Interviewer: A tryptophan sits in a loop of our target, just beyond a helix rich in acidic residues. The target is a 2Fe-2S ferredoxin from Pseudomonadota, with this sequence: MPTVRVLPHPHLCPTGVNFESKPGQSLCDALLAAGVPLEHACEKVAACATCHVYIRQGGASVPPSNDLEEDQLDSAWALQADSRLACCVKLGDTDLLIEIPKHSRNHAREHG

The starting minibinder has 74 residues: DYHFVNYFISLIRAGDKELTLREARRFLSKFLLARFIVRFLAKISPSPRLEAERREVDRNIRIVKGIIQEVENQ

Modelled complex:
């Protein structure tokens, strides 16, 4: 079975996590099931960009984003070329390397 | 693709925050218009060429939005 590797994140998974993925499962659901408490707002039918992740490896092997995902991504913070919404990423038969943006839930985190 | 990214890298290195934001917003406006056009054409006459163009425009929007966000928070 394919493996999802999550790079260390200081709050969500300080040492990172690796888990086997179930084809057809959303990456967001898989992360939650693996104990990575990705932002709740993703469960509201992708009405926000709080499940923003970077697909560092394996991204070419997952279905590309559609217009609905891109519209939601428009509001995400710390966007990069490999940004995706985890709730819109359908796991397949390939390994993925995922990084979760640091402080993605803190849009108002300035200097304080 | 890669030529506008190098342009913004040079602007950021020059330290001119105001010019960088003005240029990034200008590029974003052009990319948003391009996305609208490509999405419209793809609905009328889907093709592999239009699909590739859609993906490129979406990627460019993500990059430019990221630049704006990074510079504004400096």
């Amino acid at each position: 079975m394919p493996t999802v590797r999550v790079l260390p994140h200081p709050h969500l998974c300080p040492t990172g996590v690796n888990f086997e993925s179930k084809p057809g499962q959303s990456l967001c659901d898989a992360l939650l099931a693996a104990g990575v408490p990705l932002e709740h707002a993703c469960e509201k039918v992708a009405a926000c960009a709080t499940c923003h992740v970077y697909i560092r490896q394996g991204g070419a092997s997952v279905p590309p984003s559609n217009d609905l995902e891109e519209d939601q991504l428009d509001s995400a913070w710390a966007l990069q070329a490999d940004s995706r919404l985890a709730c819109c990423v359908k796991l397949g038969d390939t390994d993925l390397l995922i990084e979760i943006p640091k402080h993605s839930r803190n849009h108002a985190r300035e200097h304080g | 693709d890669y030529h506008f990214v190098n342009y913004f890298i040079s602007l950021i290195r020059a330290g001119d925050k105001e010019l960088t934001l003005r240029e990034a917003r200008r590029f974003l406006s052009k990319f948003l218009l391009a996305r609208f056009i490509v999405r419209f054409l793809a609905k009328i006459s889907p093709s592999p060429r239009l699909e590739a163009e859609r993906r490129e425009v979406d990627r460019n929007i993500r990059i430019v939005k990221g630049i704006i966000q990074e510079v504004e928070n400096q």

How do they meet?

Designer: All structures and binding outcomes here come from computational prediction, and none is measured. The binder's second and third helices face the target's acidic D67, E70, D71 and D74. The third also reaches the target loop from A76 to A81, which holds that tryptophan, W77.

Interviewer: Trial 1 changes the binder's K to V at position 65 and N to W at position 73. What happens?

Designer: The pair is expected to hurt badly. Binder K65 hydrogen bonds to the target's D74 backbone and rests against L79, while binder N73 grazes W77. The variant has no reliable placement on the target. Valine cannot make that hydrogen bond and tryptophan adds bulk, so either could be responsible.

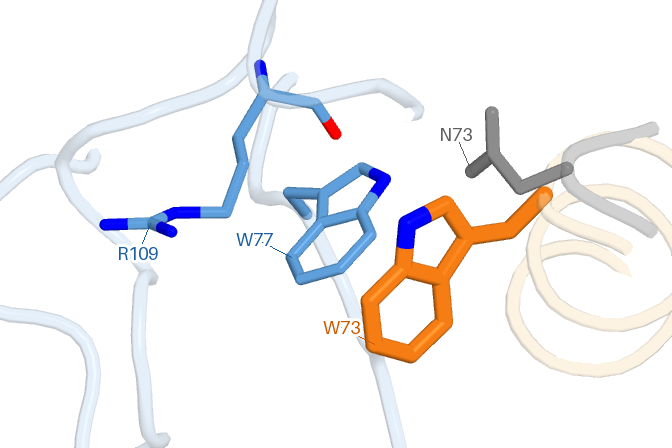
N to W at position 73, overlaid on the parent pose, with the old side chain gray, the new one orange and target W77 and R109 blue. These views use one predicted model apiece and draw its polar contacts as dashes; only those that persist from model to model count as bonds in the text.

Interviewer: Trial 2 takes R to S at position 35 and K to H at position 65.

Designer: These substitutions are also expected to hurt greatly. R35, on the binder's second helix, forms a salt bridge with target D74, whose backbone K65 contacts. No dependable complex emerges, perhaps because two long, positive side chains beside that aspartate disappear together.

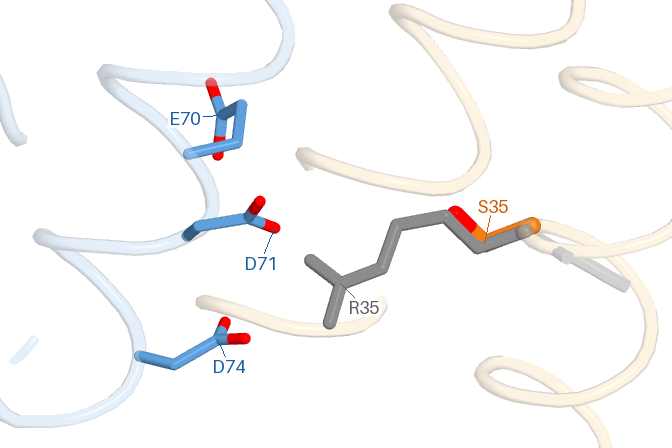
R to S at position 35, overlaid on the parent pose near target E70, D71 and D74.

Interviewer: What about trial 3, Q to S at position 69?

Designer: It is expected to make little difference, so the parent sequence stays. Glutamine hydrogen bonds to the target backbone at A76, A78 and L79 and lies against W77. Serine keeps only the W77 contact, which suggests those bonds are dispensable.

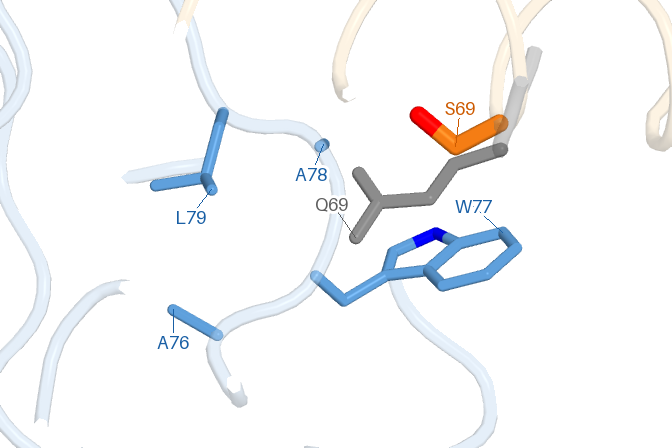
Q to S at position 69, with target A76, W77, A78 and L79.

Interviewer: Trial 4 combines D to N at position 58 with G to W at position 66.

Designer: Together they are expected to hurt severely. Binder D58 sits near like charges on target D67 and E70, and binder G66 brushes target L79. Asparagine removes a charge, while tryptophan may need room that glycine does not. With the variant's placement uncertain, crowding is only an inference.

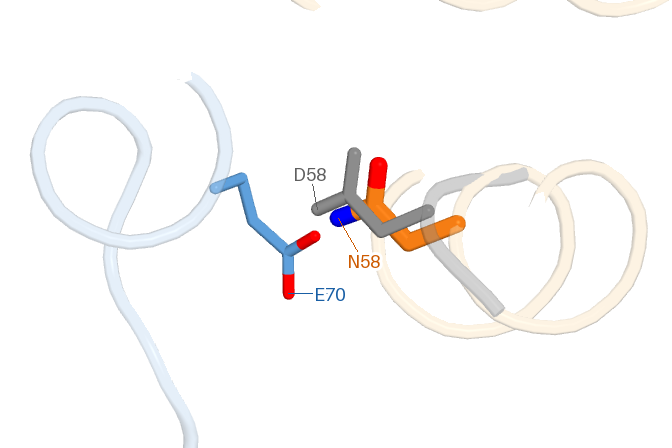
D to N at position 58, beside target E70.

Interviewer: Trial 5 has R to I at position 39 and R to Y at position 62.

Designer: That is expected to hurt a great deal. Binder R39 forms salt bridges with target D67 and D71. Binder R62 pairs with target E70 and hydrogen bonds to the A81 backbone. Neither replacement offers the acidic helix a positive charge, which may explain why no convincing complex appears.

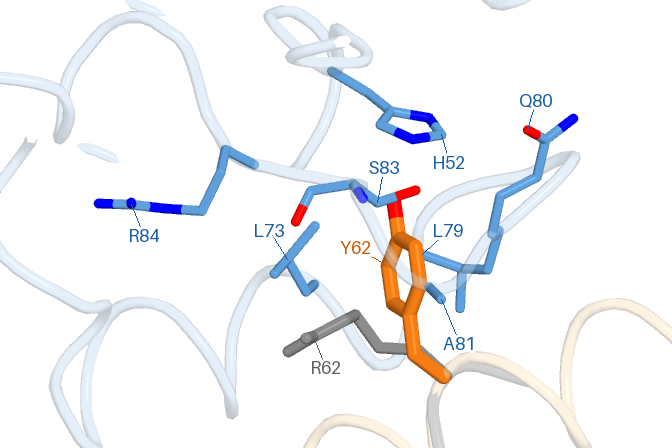
R to Y at position 62, overlaid on the parent pose near target L73, L79, A81 and S83.

Interviewer: And trial 6, Q to N at position 69?

Designer: Essentially no change is expected, and Q69 stays. The shorter amide still lies against target W77 and keeps the bond to the A78 backbone, losing those to A76 and L79. As with serine, a reduced reach seems tolerated.

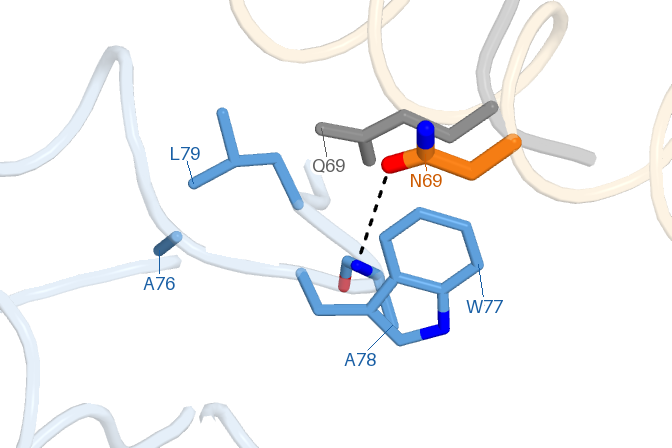
Q to N at position 69, with target A76, W77, A78 and L79.

Interviewer: Trial 7 changes V to I at position 57 and D to K at position 58.

Designer: This combination is expected to hurt sharply. Binder V57 has no consistent target contact, and D58 lies against target E70. Lysine might seem suited to that acidic neighbor, yet the variant cannot be placed reliably. The contacts do not explain this result.

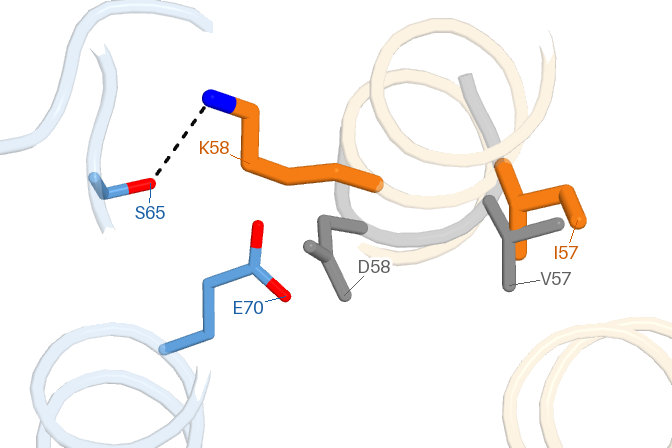
V to I at position 57 and D to K at position 58, with target S65 and E70.

Interviewer: In trial 8, it is R to H at position 39 and G to E at position 66.

Designer: They are expected to hurt considerably, leaving no clear binding arrangement. Histidine, shorter and mostly neutral, is unlikely to reproduce R39's salt bridges to target D67 and D71. Glutamate adds bulk and charge where glycine skims target L79. Their effects cannot be separated.

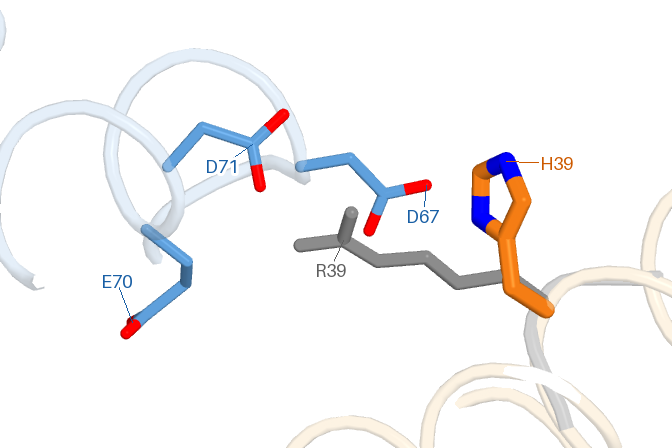
R to H at position 39, overlaid on the parent pose near target D67, E70 and D71.

Interviewer: Trial 9 is a single substitution, R to L at position 62.

Designer: Even alone, it is expected to hurt badly. Arginine links the target's helix and loop through E70 and the A81 backbone. Leucine can make neither polar interaction, and the complex becomes uncertain, so that link probably matters.

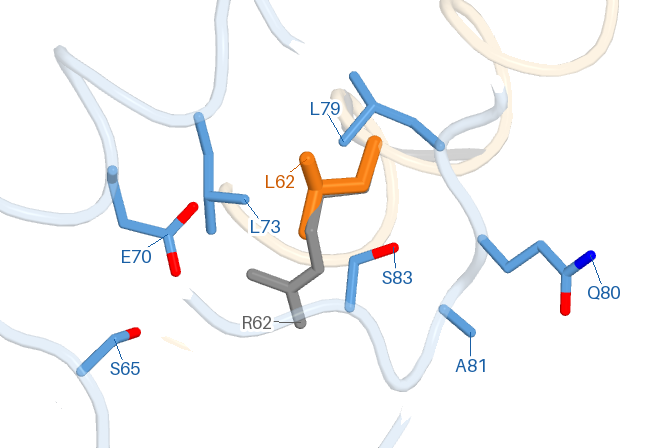
R to L at position 62, overlaid on the parent pose near target E70, L73, L79 and A81.

Interviewer: Trial 10 pairs R to G at position 62 with N to V at position 73.

Designer: The pair is expected to hurt heavily, with no trustworthy placement. Glycine removes the side chain that reaches target E70 and A81, and may loosen the binder's helix. That fits trial 9, although valine near target W77 could contribute.

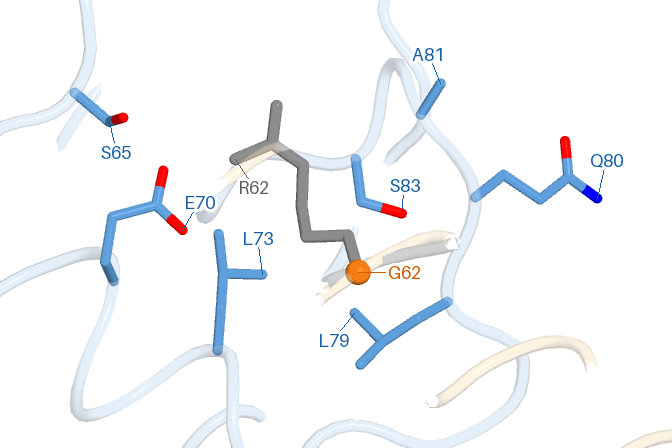
R to G at position 62, overlaid on the parent pose near target E70, L73, L79 and A81.

Interviewer: What does trial 11 do, with K to R at position 65?

Designer: It is expected to help, and the variant becomes the parent sequence. Lysine hydrogen bonds to the backbone of target D74. Arginine instead lies against D74 and forms a salt bridge with its side chain, while keeping contact with L79. Its longer reach and broad charged group plausibly suit the carboxylate better.

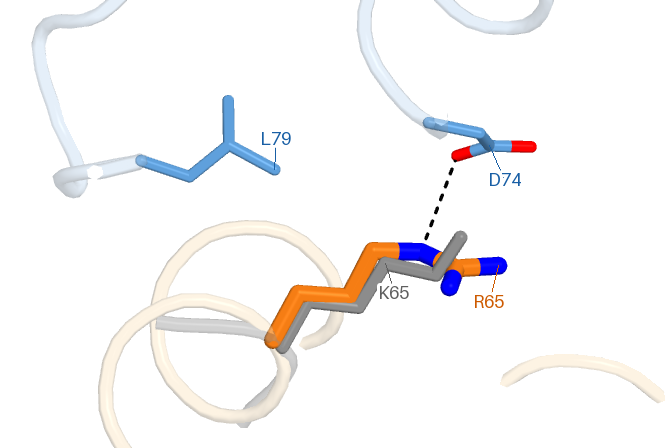
K to R at position 65, with target D74 and L79.

Interviewer: Trial 12 takes D to R at position 58 and R to W at position 65.

Designer: These are expected to hurt severely, and no reliable complex remains. Tryptophan cannot keep the new salt bridge to target D74. Any attraction between arginine at 58 and target E70 apparently fails to compensate, and that arginine could itself be harmful.

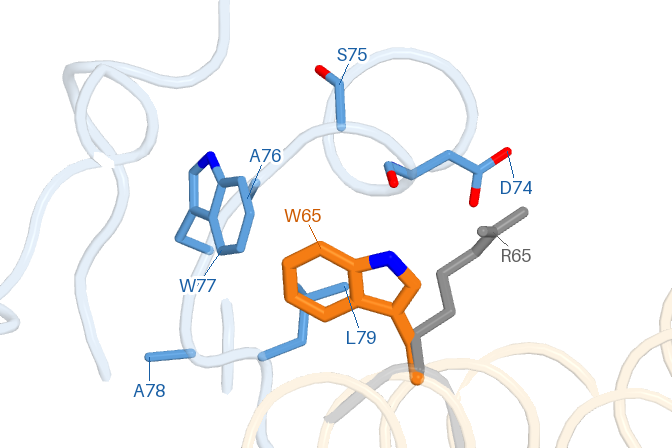
R to W at position 65, overlaid on the parent pose near target D74, W77 and L79.

Interviewer: Trial 13 has R to K at position 39 and R to P at position 62.

Designer: Together they are expected to hurt greatly, leaving the placement unresolved. Lysine retains the charge that R39 presents to target D67 and D71. Proline gives up the salt bridge to target E70 and tends to disrupt helices. It is the likelier cause, but lysine's own effect is unknown.

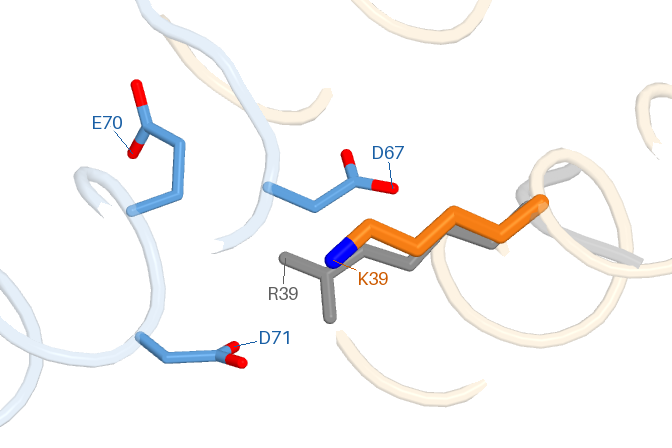
R to K at position 39, overlaid on the parent pose near target D67, E70 and D71.

Interviewer: How about trial 14, Q to H at position 74?

Designer: That is expected to be about neutral and is not carried forward. This is the binder's terminal residue, beyond its third helix, and neither side chain touches the target consistently.

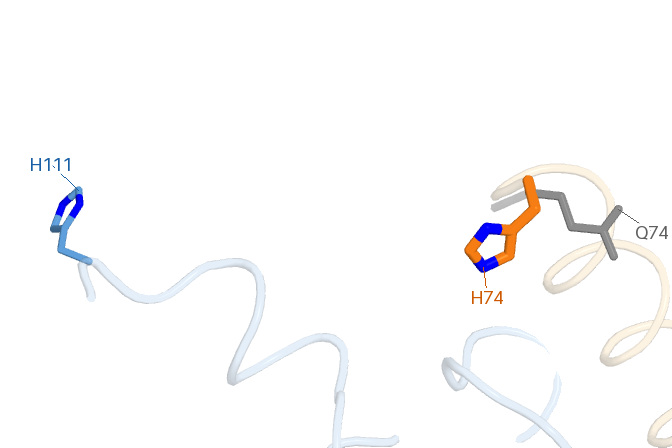
Q to H at position 74, with target H111.

Interviewer: Trial 15 changes R to Y at position 54 and R to Q at position 65.

Designer: The substitutions are expected to hurt a lot. Binder R54 pairs with target D67 and hydrogen bonds to the target's S65 backbone, while binder R65 pairs with target D74. Losing positive charge at both ends of the acidic stretch may be why no clear arrangement emerges.

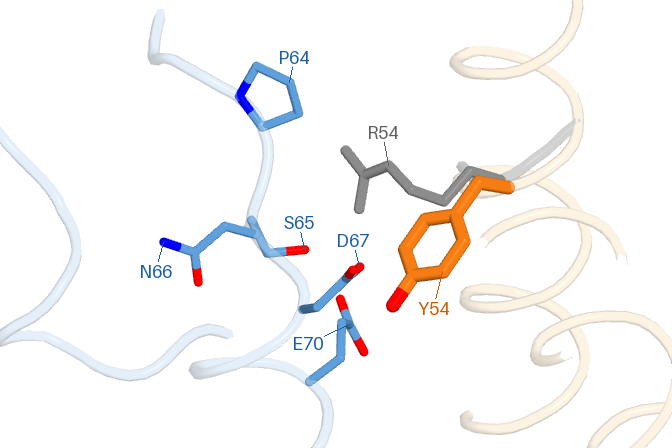
R to Y at position 54, overlaid on the parent pose near target P64, S65, D67 and E70.

Interviewer: Trial 16 combines R to K at position 13 with D to N at position 58.

Designer: This pair is expected to help, and both enter the parent sequence. Position 13, on the binder's first helix, has no lasting target contact before or after. N58 still rests against target E70, without placing negative charge beside it and D67. Reduced repulsion is the likely explanation, though it is not isolated. It also casts suspicion on the tryptophan in trial 4.

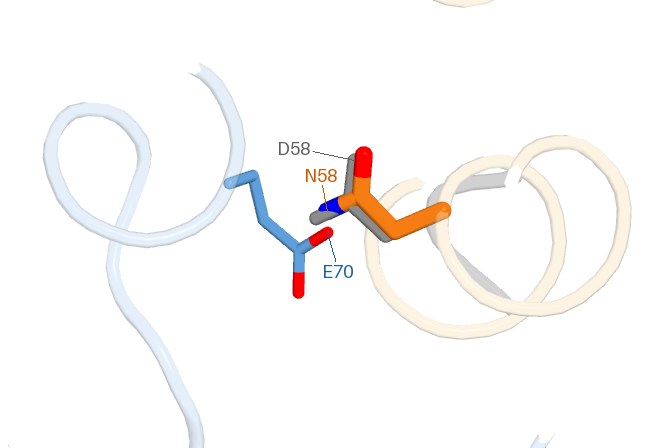
D to N at position 58, beside target E70.

Interviewer: In trial 17, it is N to S at position 58 and R to K at position 65.

Designer: That is expected to hurt, so the parent sequence stands. Serine touches and hydrogen bonds to target E70, and binder R62 gains contact with target L79. Lysine still lies against target D74 and L79, but trades the salt bridge for a backbone hydrogen bond. Given trial 11, that trade may outweigh the gains.

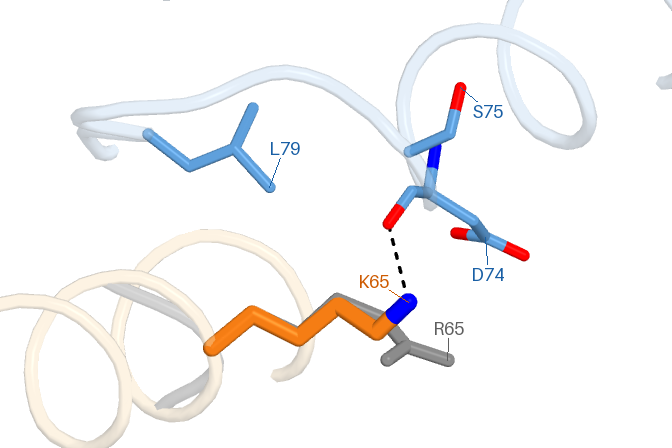
R to K at position 65, with target D74, S75 and L79.

Interviewer: Trial 18 takes N to L at position 58 and I to K at position 63.

Designer: They are expected to hurt badly, with no dependable placement. Leucine puts a hydrophobic group beside the target's charged E70, while lysine puts a charge where isoleucine meets the target's nonpolar A81. Either mismatch could account for it.

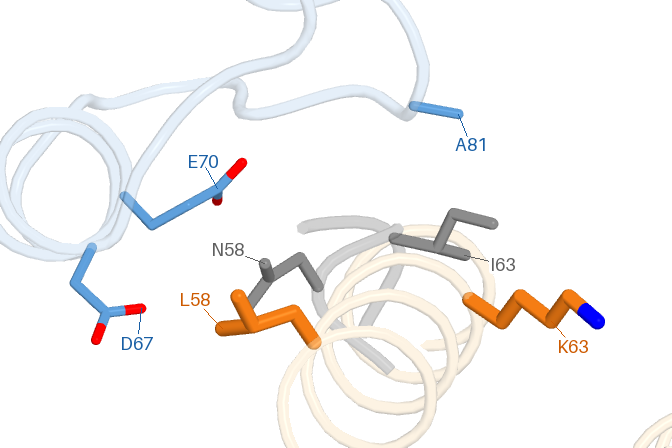
N to L at position 58 and I to K at position 63, with target D67, E70 and A81.

Interviewer: Trial 19 has R to Q at position 55 and I to V at position 61.

Designer: The combination is expected to help, and both are kept. Binder R55 only grazes target P64, whereas glutamine settles against it. Position 61 stays in faint contact with target D74. A closer fit against the proline ring may explain the gain, but neither substitution is tried alone.

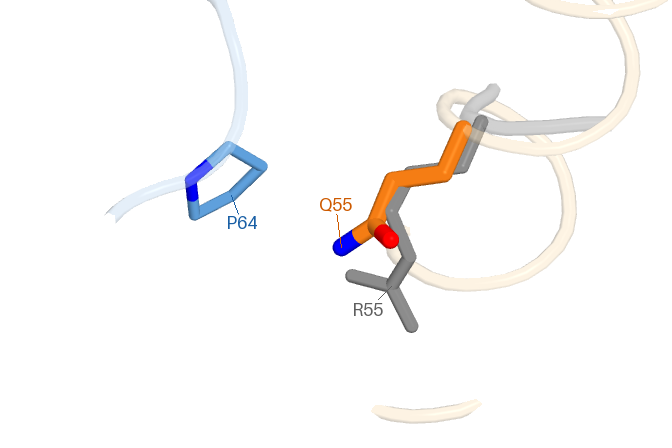
R to Q at position 55, beside target P64.

Interviewer: Which design comes out best overall?

Designer: The one from trial 19, predicted to be far better than the start: DYHFVNYFISLIKAGDKELTLREARRFLSKFLLARFIVRFLAKISPSPRLEAERQEVNRNVRIVRGIIQEVENQ

It carries R to K at position 13, R to Q at position 55, D to N at position 58, I to V at position 61 and K to R at position 65. Its interface is modelled with confidence.

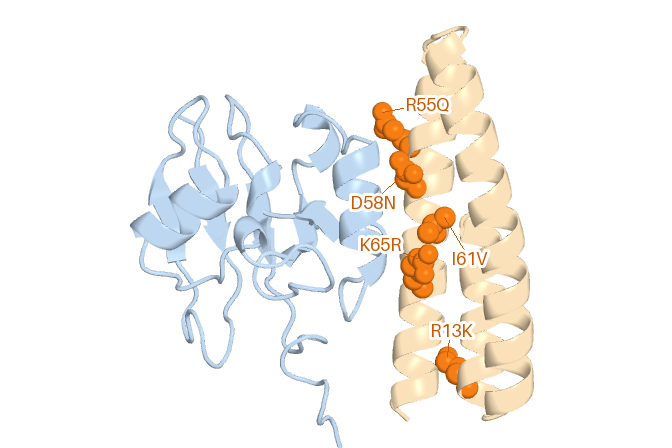
The whole final complex, with the target pale blue, the binder pale orange and side chains that differ from the start as orange spheres.

Interviewer: What does this target want from a binder?

Designer: The predictions favor binder arginines along the target's acidic helix: R54 at D67, R39 at D67 and D71, R62 at E70, and R35 and R65 at D74. Single substitutions support R62 over leucine and R65 over lysine, while evidence for the others comes from pairs.

Around those charges, they favor neutral, polar N58 beside target E70, Q55 against target P64 and hydrophobic I63 against target A81, again judging from pairs. Binder position 69 accepts glutamine, asparagine or serine, all touching target W77.

They argue against removing the salt-bridging arginines and, less certainly, against enlarging binder G66. Extra positive charge is no guarantee either, since every variant that adds it at position 58 or 63 is expected to hurt badly.